A glutamate on a loop of the quinol monooxygenase YgiN, from Bacteroidota, was the landmark of this site, with four side chains of the starting nanobody gathered around it. Beside it lay a proline, a strand carrying lysine and leucine side chains, and a helical flank.

Target sequence: MKVVRVHYTARPEFVATNQQNIAAIVKELKSLNHPGIKYTTWLLPDGKTFMHFDQFESEEAHLVLQNLASFKKFAEELNSSQLEVEPKLELLNLVASTEVYF

Starting nanobody: EVQLVESGGGVVQPGGSLRLSCAASGFTISSYSTYWYRQAAGIERELIAAINYDGDTGYVDSVKGRFTISRDNSENTMYLQMNSLRAEDTGLYYCARAGFGDDGLEPDESSIASWGQGTLVTVSS

Predicted complex (target, then binder):
């Protein structure tokens, strides 16, 4: 199991576009229905800091997300959006959960 | 502002060693895939070593066993330890960063989001 936390701060004018791009990823993931992918994104109270909390059964499951057309569009636009704070990615270790994942 | 600054290049005899540094600013180096490229005179720039944000590494065959890529997250710096240097290792060495979300060990050069200025390594008798 691979668990990734990503956070970054968008410019205000990019927030709505970023939300649309994330919604497109969620839509594609729901259509694909890959059992090894849990993809969740939160918006912090400042209205512009995004926190992704992504869980993968395997490295293969993570590569599936990375290769989605919607993910590539999201990444391309994020990279060109001149973020206020660049993404920080952290690999997490599970301590405990009420959910049964993989 | 995203910046990558190489240092540690110089003149060395065949069989010698050098350690190159790539100091990153404006981003967390461990959150991205980062690479070393080199360019010899009259040749296209070539990928030589990679470290992705998972910590996996990759090398081109000509440097395997001689070069080691690493990073120090507390100093926000990537390194290339170069041992057993050969004349054909002479060239400009660039560090490079992928765009966010790219975890590849063999990127296309067109997918590189940021480049350093380069540091010169000369291996000469």
């Amino acid at each position: 199991m691979k668990v990734v936390r990503v956070h970054y701060t968008a410019r205000p004018e990019f927030v709505a576009t970023n939300q649309q791009n994330i919604a497109a990823i969620v839509k594609e993931l729901k259509s694909l229905n890959h059992p090894g992918i849990k993809y969740t994104t939160w918006l912090l109270p400042d209205g512009k800091t995004f926190m992704h909390f992504d869980q993968f059964e395997s490295e293969e499951a993570h590569l599936v997300l990375q290769n989605l057309a919607s993910f590539k569009k999201f990444a391309e636009e994020l990279n060109s959006s001149q973020l206020e704070v660049e993404p920080k990615l952290e690999l997490l270790n599970l301590v405990a959960s009420t959910e049964v994942y993989f | 502002e995203v910046q990558l600054v190489e240092s540690g290049g110089g003149v060395v005899q065949p069989g010698g060693s050098l350690r190159l540094s790539c100091a990153a600013s404006g981003f967390t180096i461990s959150s991205y895939s980062t690479y070393w490229y080199r360019q010899a005179a009259g040749i296209e720039r070539e990928l030589i070593a990679a470290i992705n944000y998972d910590g996996d590494t990759g090398y081109v065959d000509s440097v395997k066993g001689r070069f080691t890529i690493s990073r120090d997250n507390s100093e926000n710096t990537m390194y290339l330890q170069m041992n057993s240097l050969r004349a054909e290792d002479t060239g400009l060495y660039y560090c490079a960063r992928a765009g966010f979300g790219d975890d590849g060990l063999e990127p296309d050069e067109s997918s590189i989001a940021s480049w350093g200025q380069g540091t010169l390594v000369t291996v000469s008798s």

All structures and binding outcomes here were computational estimates, and none was measured. Residues were numbered sequentially along each chain, not by an antibody scheme. Each step made swaps in the template, the best design up to that point.

Step 1 made S33V+Y53V, and predicted affinity was higher. In CDR2, Y53 had rested against target H62 and L89 and hydrogen-bonded to Q66, whereas the smaller valine kept only L89. Position 33 in CDR1 had no lasting target contact in either form. The contacts did not explain the gain, and neither swap could be credited alone. Both entered the template.

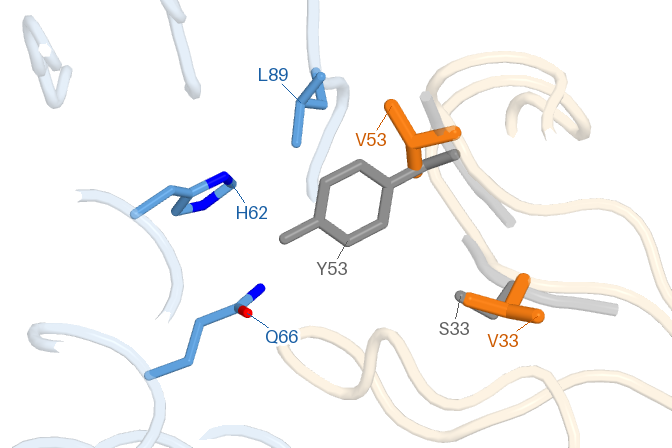
Y53V and S33V are shown with target H62, Q66 and L89, with old side chains in gray, new ones in orange and target residues in blue. Only one of the repeated predictions is pictured each time, with dashes for its possible hydrogen bonds; a bond that most other predictions lack is treated as absent in the text.

Step 2, D103Y in CDR3, raised predicted affinity. The aspartate had touched only target Q66, while the tyrosine reached H62 as well, and binder Y32 gained a hydrogen bond to the backbone of target P87. A broad, neutral ring probably suited this helical patch better than a carboxylate. The swap was kept.

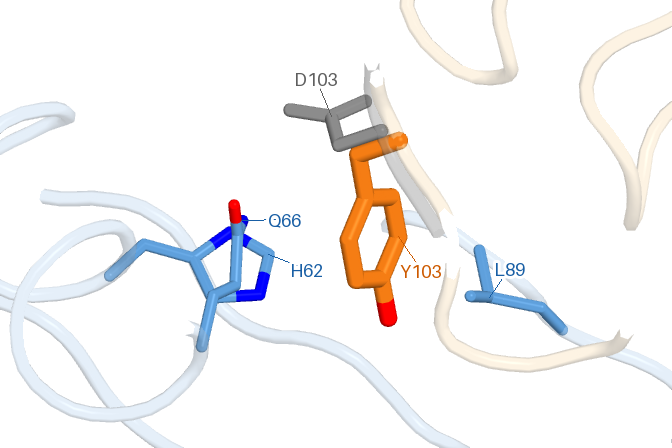
D103Y is shown with target H62, Q66 and L89.

Step 3 combined V33S+V53F+D54E+Y103D and left predicted affinity about the same. Binder F53 spread over target V4, L89, E90 and L91, where valine had only grazed the leucines, and E54 kept the salt bridge to target K2. Binder F100 gained target F74 and A75. Against that, D103 scarcely reached target Q66, and Y32 lost its hydrogen bond to target E86. Gains and losses may have cancelled, and the template stayed.

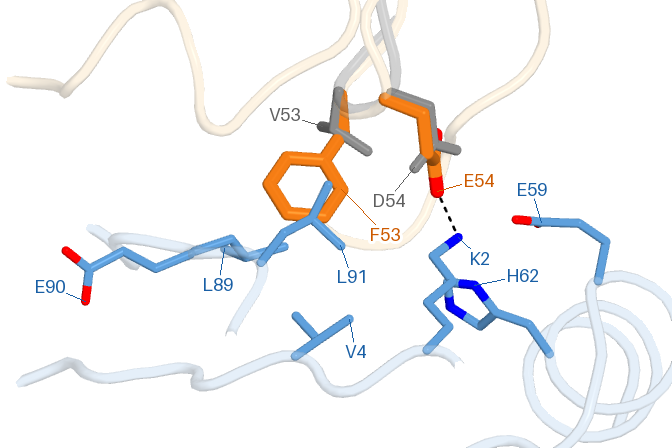
D54E and V53F are shown with target K2, V4, E59, H62 and L89 through L91.

Step 4 tried D54E alone, with essentially unchanged predicted affinity. The longer acid still paired with target K2 and added contact with L91, as did binder V53. It also remained near the like charge of target E59, so the electrostatic balance was probably similar. The swap was not adopted.

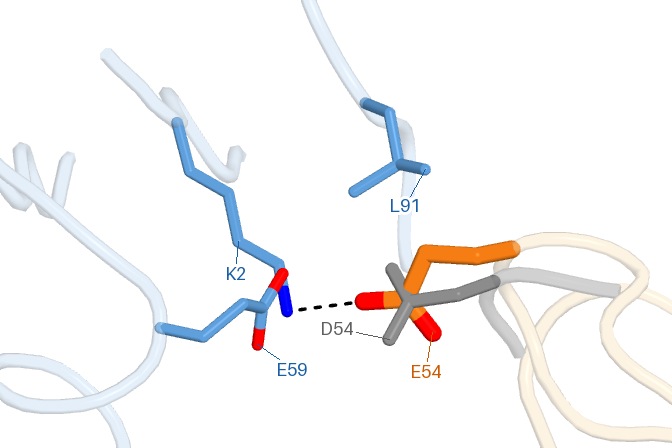
D54E is shown with target K2, E59 and L91.

With Y32F+F100N in step 5, predicted affinity was far lower. In the template, Y32 of CDR1 had hydrogen-bonded to target E86 and the P87 backbone. F100 of CDR3 had lain against target V6 and P87, with a backbone hydrogen bond to N79. The variant could not be placed reliably, so it offered no contacts to separate the two swaps.

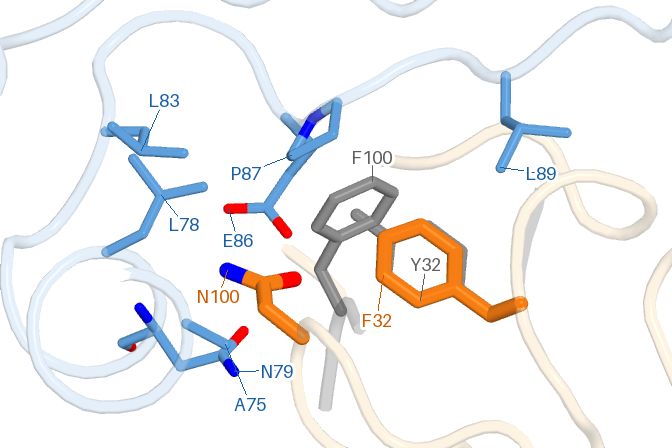
F100N and Y32F are laid onto the template's pose, near target L78, N79, E86 and P87.

Step 6 made F100Q by itself, and predicted affinity fell sharply. Again no dependable binding pose emerged. Glutamine could in principle have made the same backbone hydrogen bond, which suggested that the important loss was the nonpolar ring against target V6 and P87. The template kept F100.

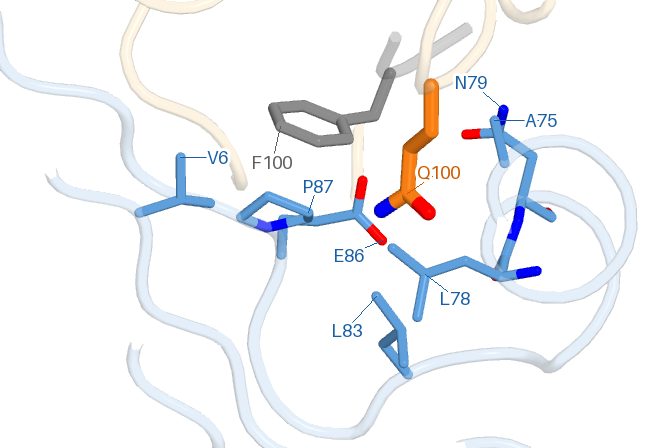
F100Q is overlaid on the template's pose, near target V6, L78, N79 and P87.

Step 7, Y32F alone, gave higher predicted affinity. Removing the hydroxyl gave up the hydrogen bonds to target E86 and the P87 backbone, and the ring settled against P87 instead. Those bonds may not have repaid the cost of stripping water from the polar groups. F32 joined the template, and the result pointed to F100N as the likely cause of the loss in step 5.

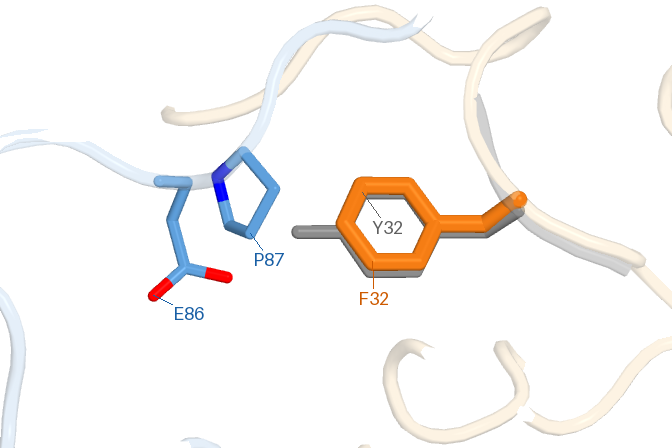
Y32F is shown with target E86 and P87.

Step 8 introduced S31D in CDR1, and predicted affinity was much lower. Like serine, the aspartate touched target K88 and L89 and hydrogen-bonded to the L89 backbone. The losses appeared elsewhere: binder T28 left target K88, and binder D54 lost its salt bridge to target K2. A charged group against this strand may have shifted the nanobody, despite the apparent attraction of a nearby lysine. S31 stayed.

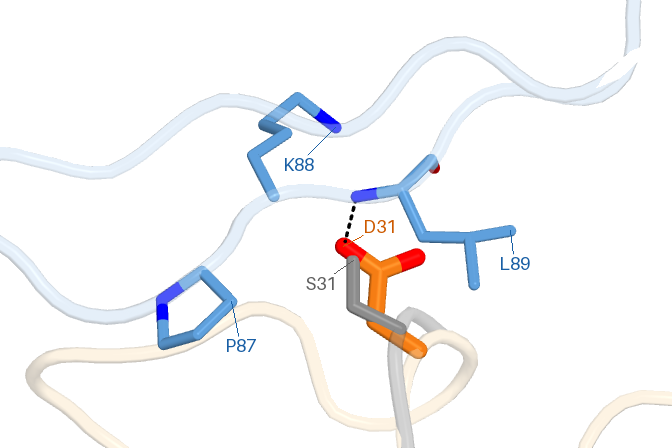
S31D is shown with target P87, K88 and L89.

F27S+S31R, in step 9, lowered predicted affinity greatly. Binder F27 had covered target E86, and S31 had fitted against target K88 and L89, but the variant had no trustworthy pose. Losing the ring, crowding the strand with arginine or placing a positive charge beside K88 could each have contributed. Neither CDR1 swap was kept.

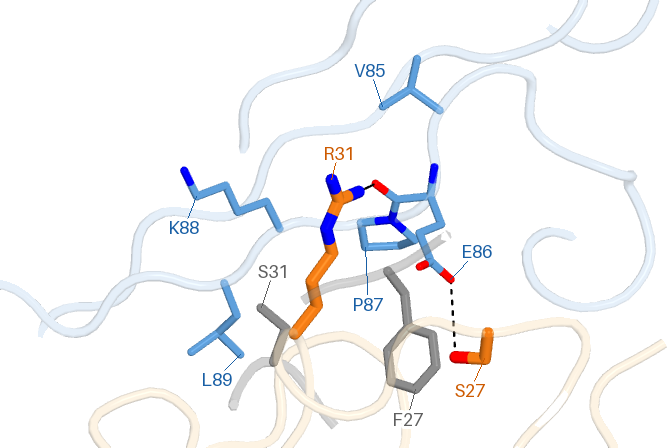
S31R and F27S are shown with target V85 through L89.

Step 10 paired T28Q+F100Q, and predicted affinity was far lower. In the template, T28 had leaned on target K88, and F100 on target V6, L78 and P87. No reliable complex was obtained for the variant. Because F100Q alone had done similar damage, this step said little about position 28.

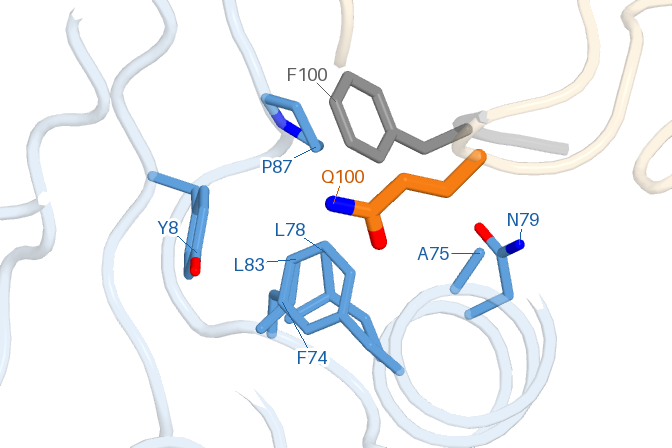
F100Q is laid onto the template's pose, among target Y8, F74, L78, N79 and P87.

Step 11 made F32Y+V33A+V53Y+D54E, with lower predicted affinity. Y32 recovered its hydrogen bonds to target E86 and the P87 backbone. Y53 kept target L89, added L91 and hydrogen-bonded to K2. E54 held the salt bridge, and A33 made no steady contact. The extra hydrogen bonds thus came with no net benefit. Reversing step 7 was a plausible cause, though it was not isolated, and the template was unchanged.

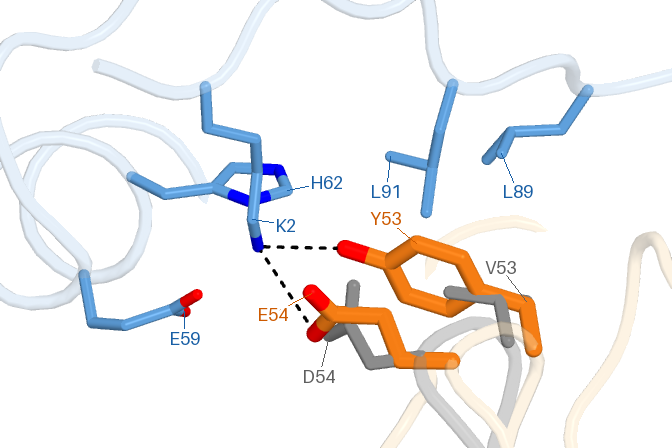
V53Y and D54E are shown with target K2, E59, H62, L89 and L91.

Step 12, G99T+F100M, brought a large drop in predicted affinity. Threonine pressed against target N79, which glycine had only brushed. Methionine retained target L78 and P87 and the backbone bond to N79, but lost V6. A flexible chain probably filled this hydrophobic patch less well than a flat ring, although threonine could also have strained CDR3. Both were discarded.

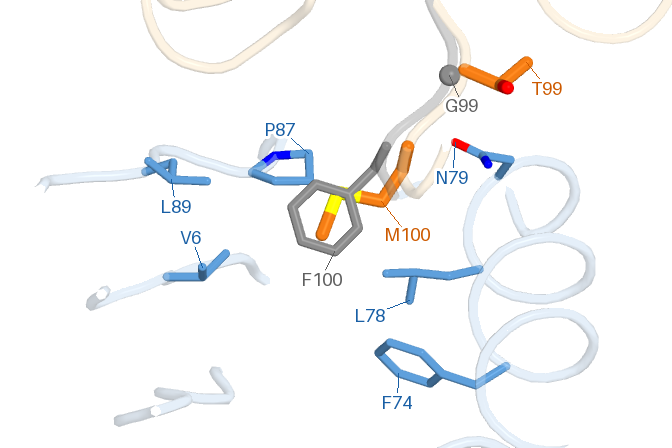
F100M and G99T are shown with target V6, F74, L78, N79 and P87.

In step 13, N52D+D54E+D56S+G99P gave higher predicted affinity. CDR2 positions 52 and 56 had no persistent target contact before or after. E54 kept its bridge to target K2, still near E59, and added L91. Proline, like glycine, hardly touched target N79, but binder F100 gained target F74 and binder Y103 gained target L89. Proline may have stiffened CDR3 in a useful shape, and D54E alone had been neutral earlier, but no single swap could take the credit. All four entered the template.

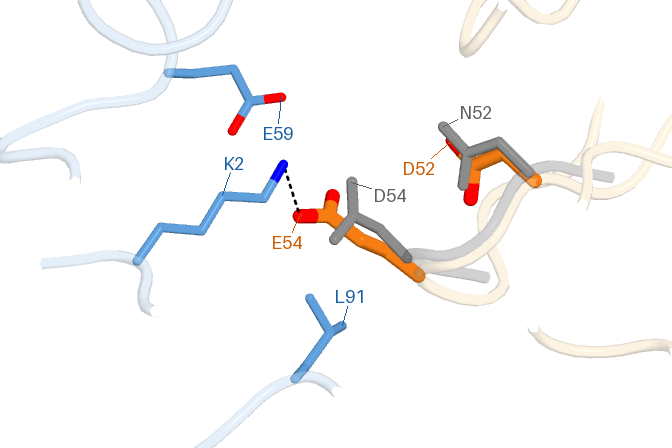
D54E and N52D are shown with target K2, E59 and L91.

Step 14 tried V53F+P99G, and predicted affinity was lower. F53 added target L91 to the existing L89 contact, and G99 still only skimmed target N79, while binder Y103 lost L89. This fitted the idea that proline organized CDR3, but the larger ring at 53 might equally have competed with Y103 for room. V53 and P99 stayed.

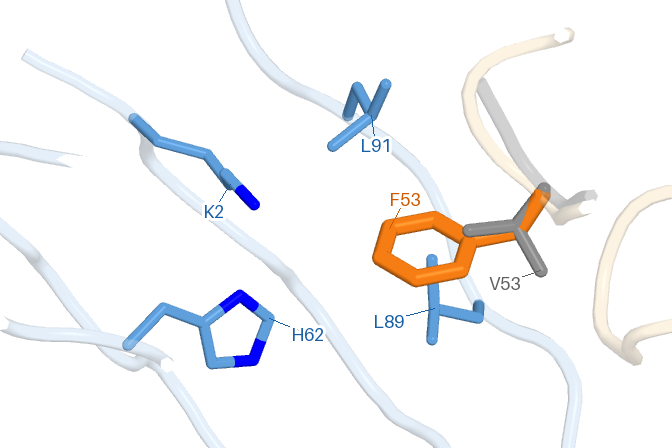
V53F is shown with target K2, H62, L89 and L91.

After Y103L in step 15, predicted affinity was about level with the template's. Leucine kept target Q66 and gave up L89, which suggested that neither an aromatic ring nor that extra contact was essential here. The template retained tyrosine.

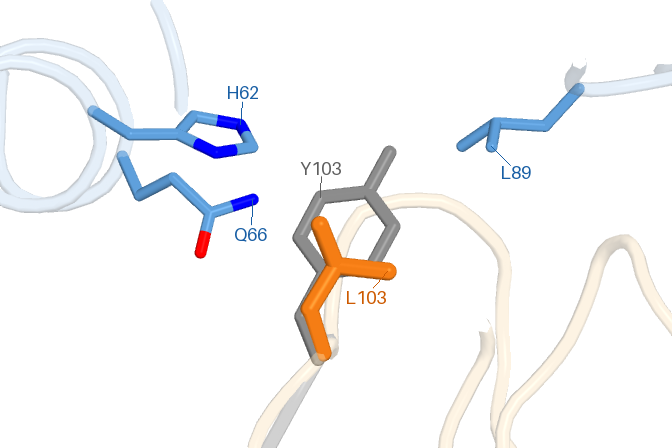
Y103L is shown with target H62, Q66 and L89.

Step 16, Y103K, lowered predicted affinity. Lysine lay along target L63 and Q66 and left L89, and binder F100 lost target F74. Since leucine had given up L89 without penalty, the charge or the disturbance of F100 was the likelier cause. Together with step 2, this suggested a preference for uncharged bulk, and Y103 stayed.

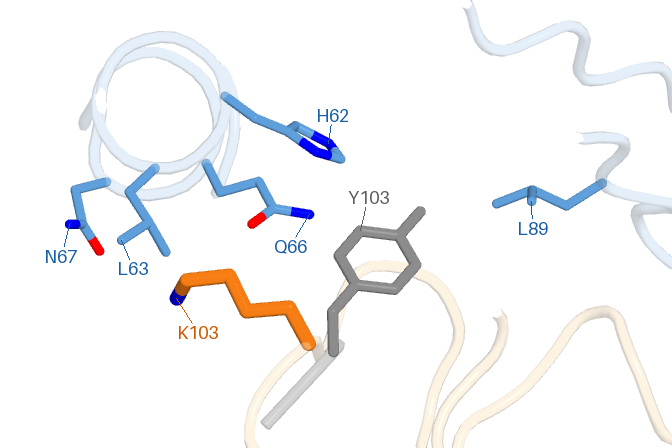
Y103K is shown with target H62, L63, Q66, N67 and L89.

Step 17 combined F27E+S31M+F32M+F100L, and predicted affinity was far lower. The swaps removed the rings that had met target E86, P87 and the patch around V6, F74 and L78, and enlarged the small residue beside target L89. They may also have set an acid against E86. With no credible pose for the variant, these causes could not be separated, and none of the swaps was kept.

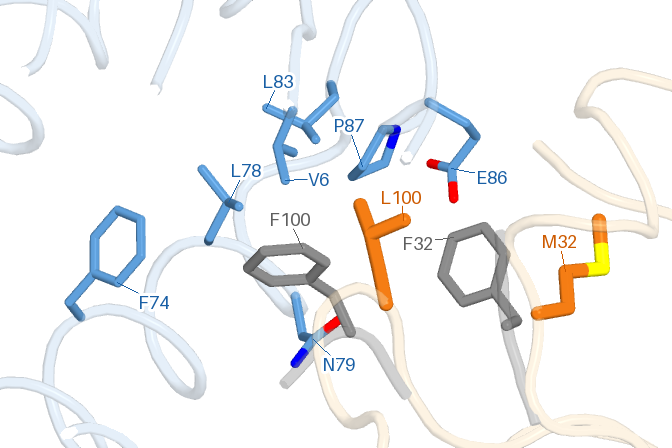
F100L and F32M are overlaid on the template's pose, near target V6, F74, L78, E86 and P87.

The best design was the template from step 13. It carried Y32F+S33V+N52D+Y53V+D54E+D56S+G99P+D103Y, and its predicted affinity was far higher than that of the start, with a confidently modelled interface.

Final nanobody: EVQLVESGGGVVQPGGSLRLSCAASGFTISSFVTYWYRQAAGIERELIAAIDVEGSTGYVDSVKGRFTISRDNSENTMYLQMNSLRAEDTGLYYCARAPFGDYGLEPDESSIASWGQGTLVTVSS

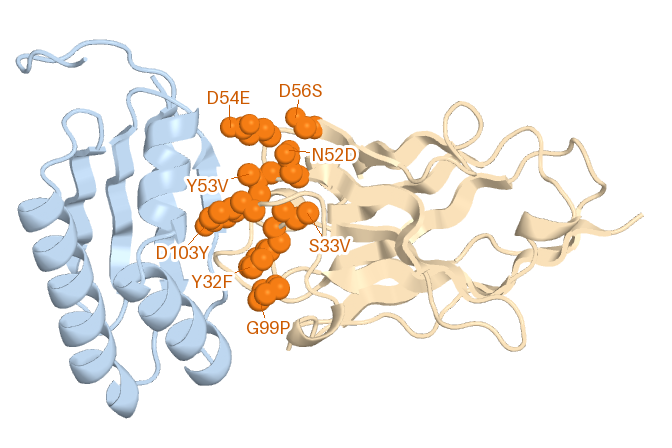
The final complex is shown with the target in pale blue, the binder in pale orange and the side chains that differ from the start as orange spheres.

Above all, the predictions favored phenylalanine at binder position 100, against target V6, F74, L78 and P87. Every variant that replaced it had far lower predicted affinity, although only glutamine was tried alone. In CDR1 they favored phenylalanine over tyrosine at 32, beside target P87, and a small, neutral serine at 31, bonded to the target L89 backbone. Binder V2, F27 and the salt-bridging R97 surrounded target E86, and binder T28 met target K88, but none was tested individually.

Elsewhere on the binder, the predictions accepted tyrosine or leucine at 103 and either acid at 54, facing target K2. Valine at 53 and proline at 99 were favored only as parts of combined swaps. The changes to avoid were loss of the ring at 100, charge at 31 or 103, and polar groups added merely because they could form another hydrogen bond.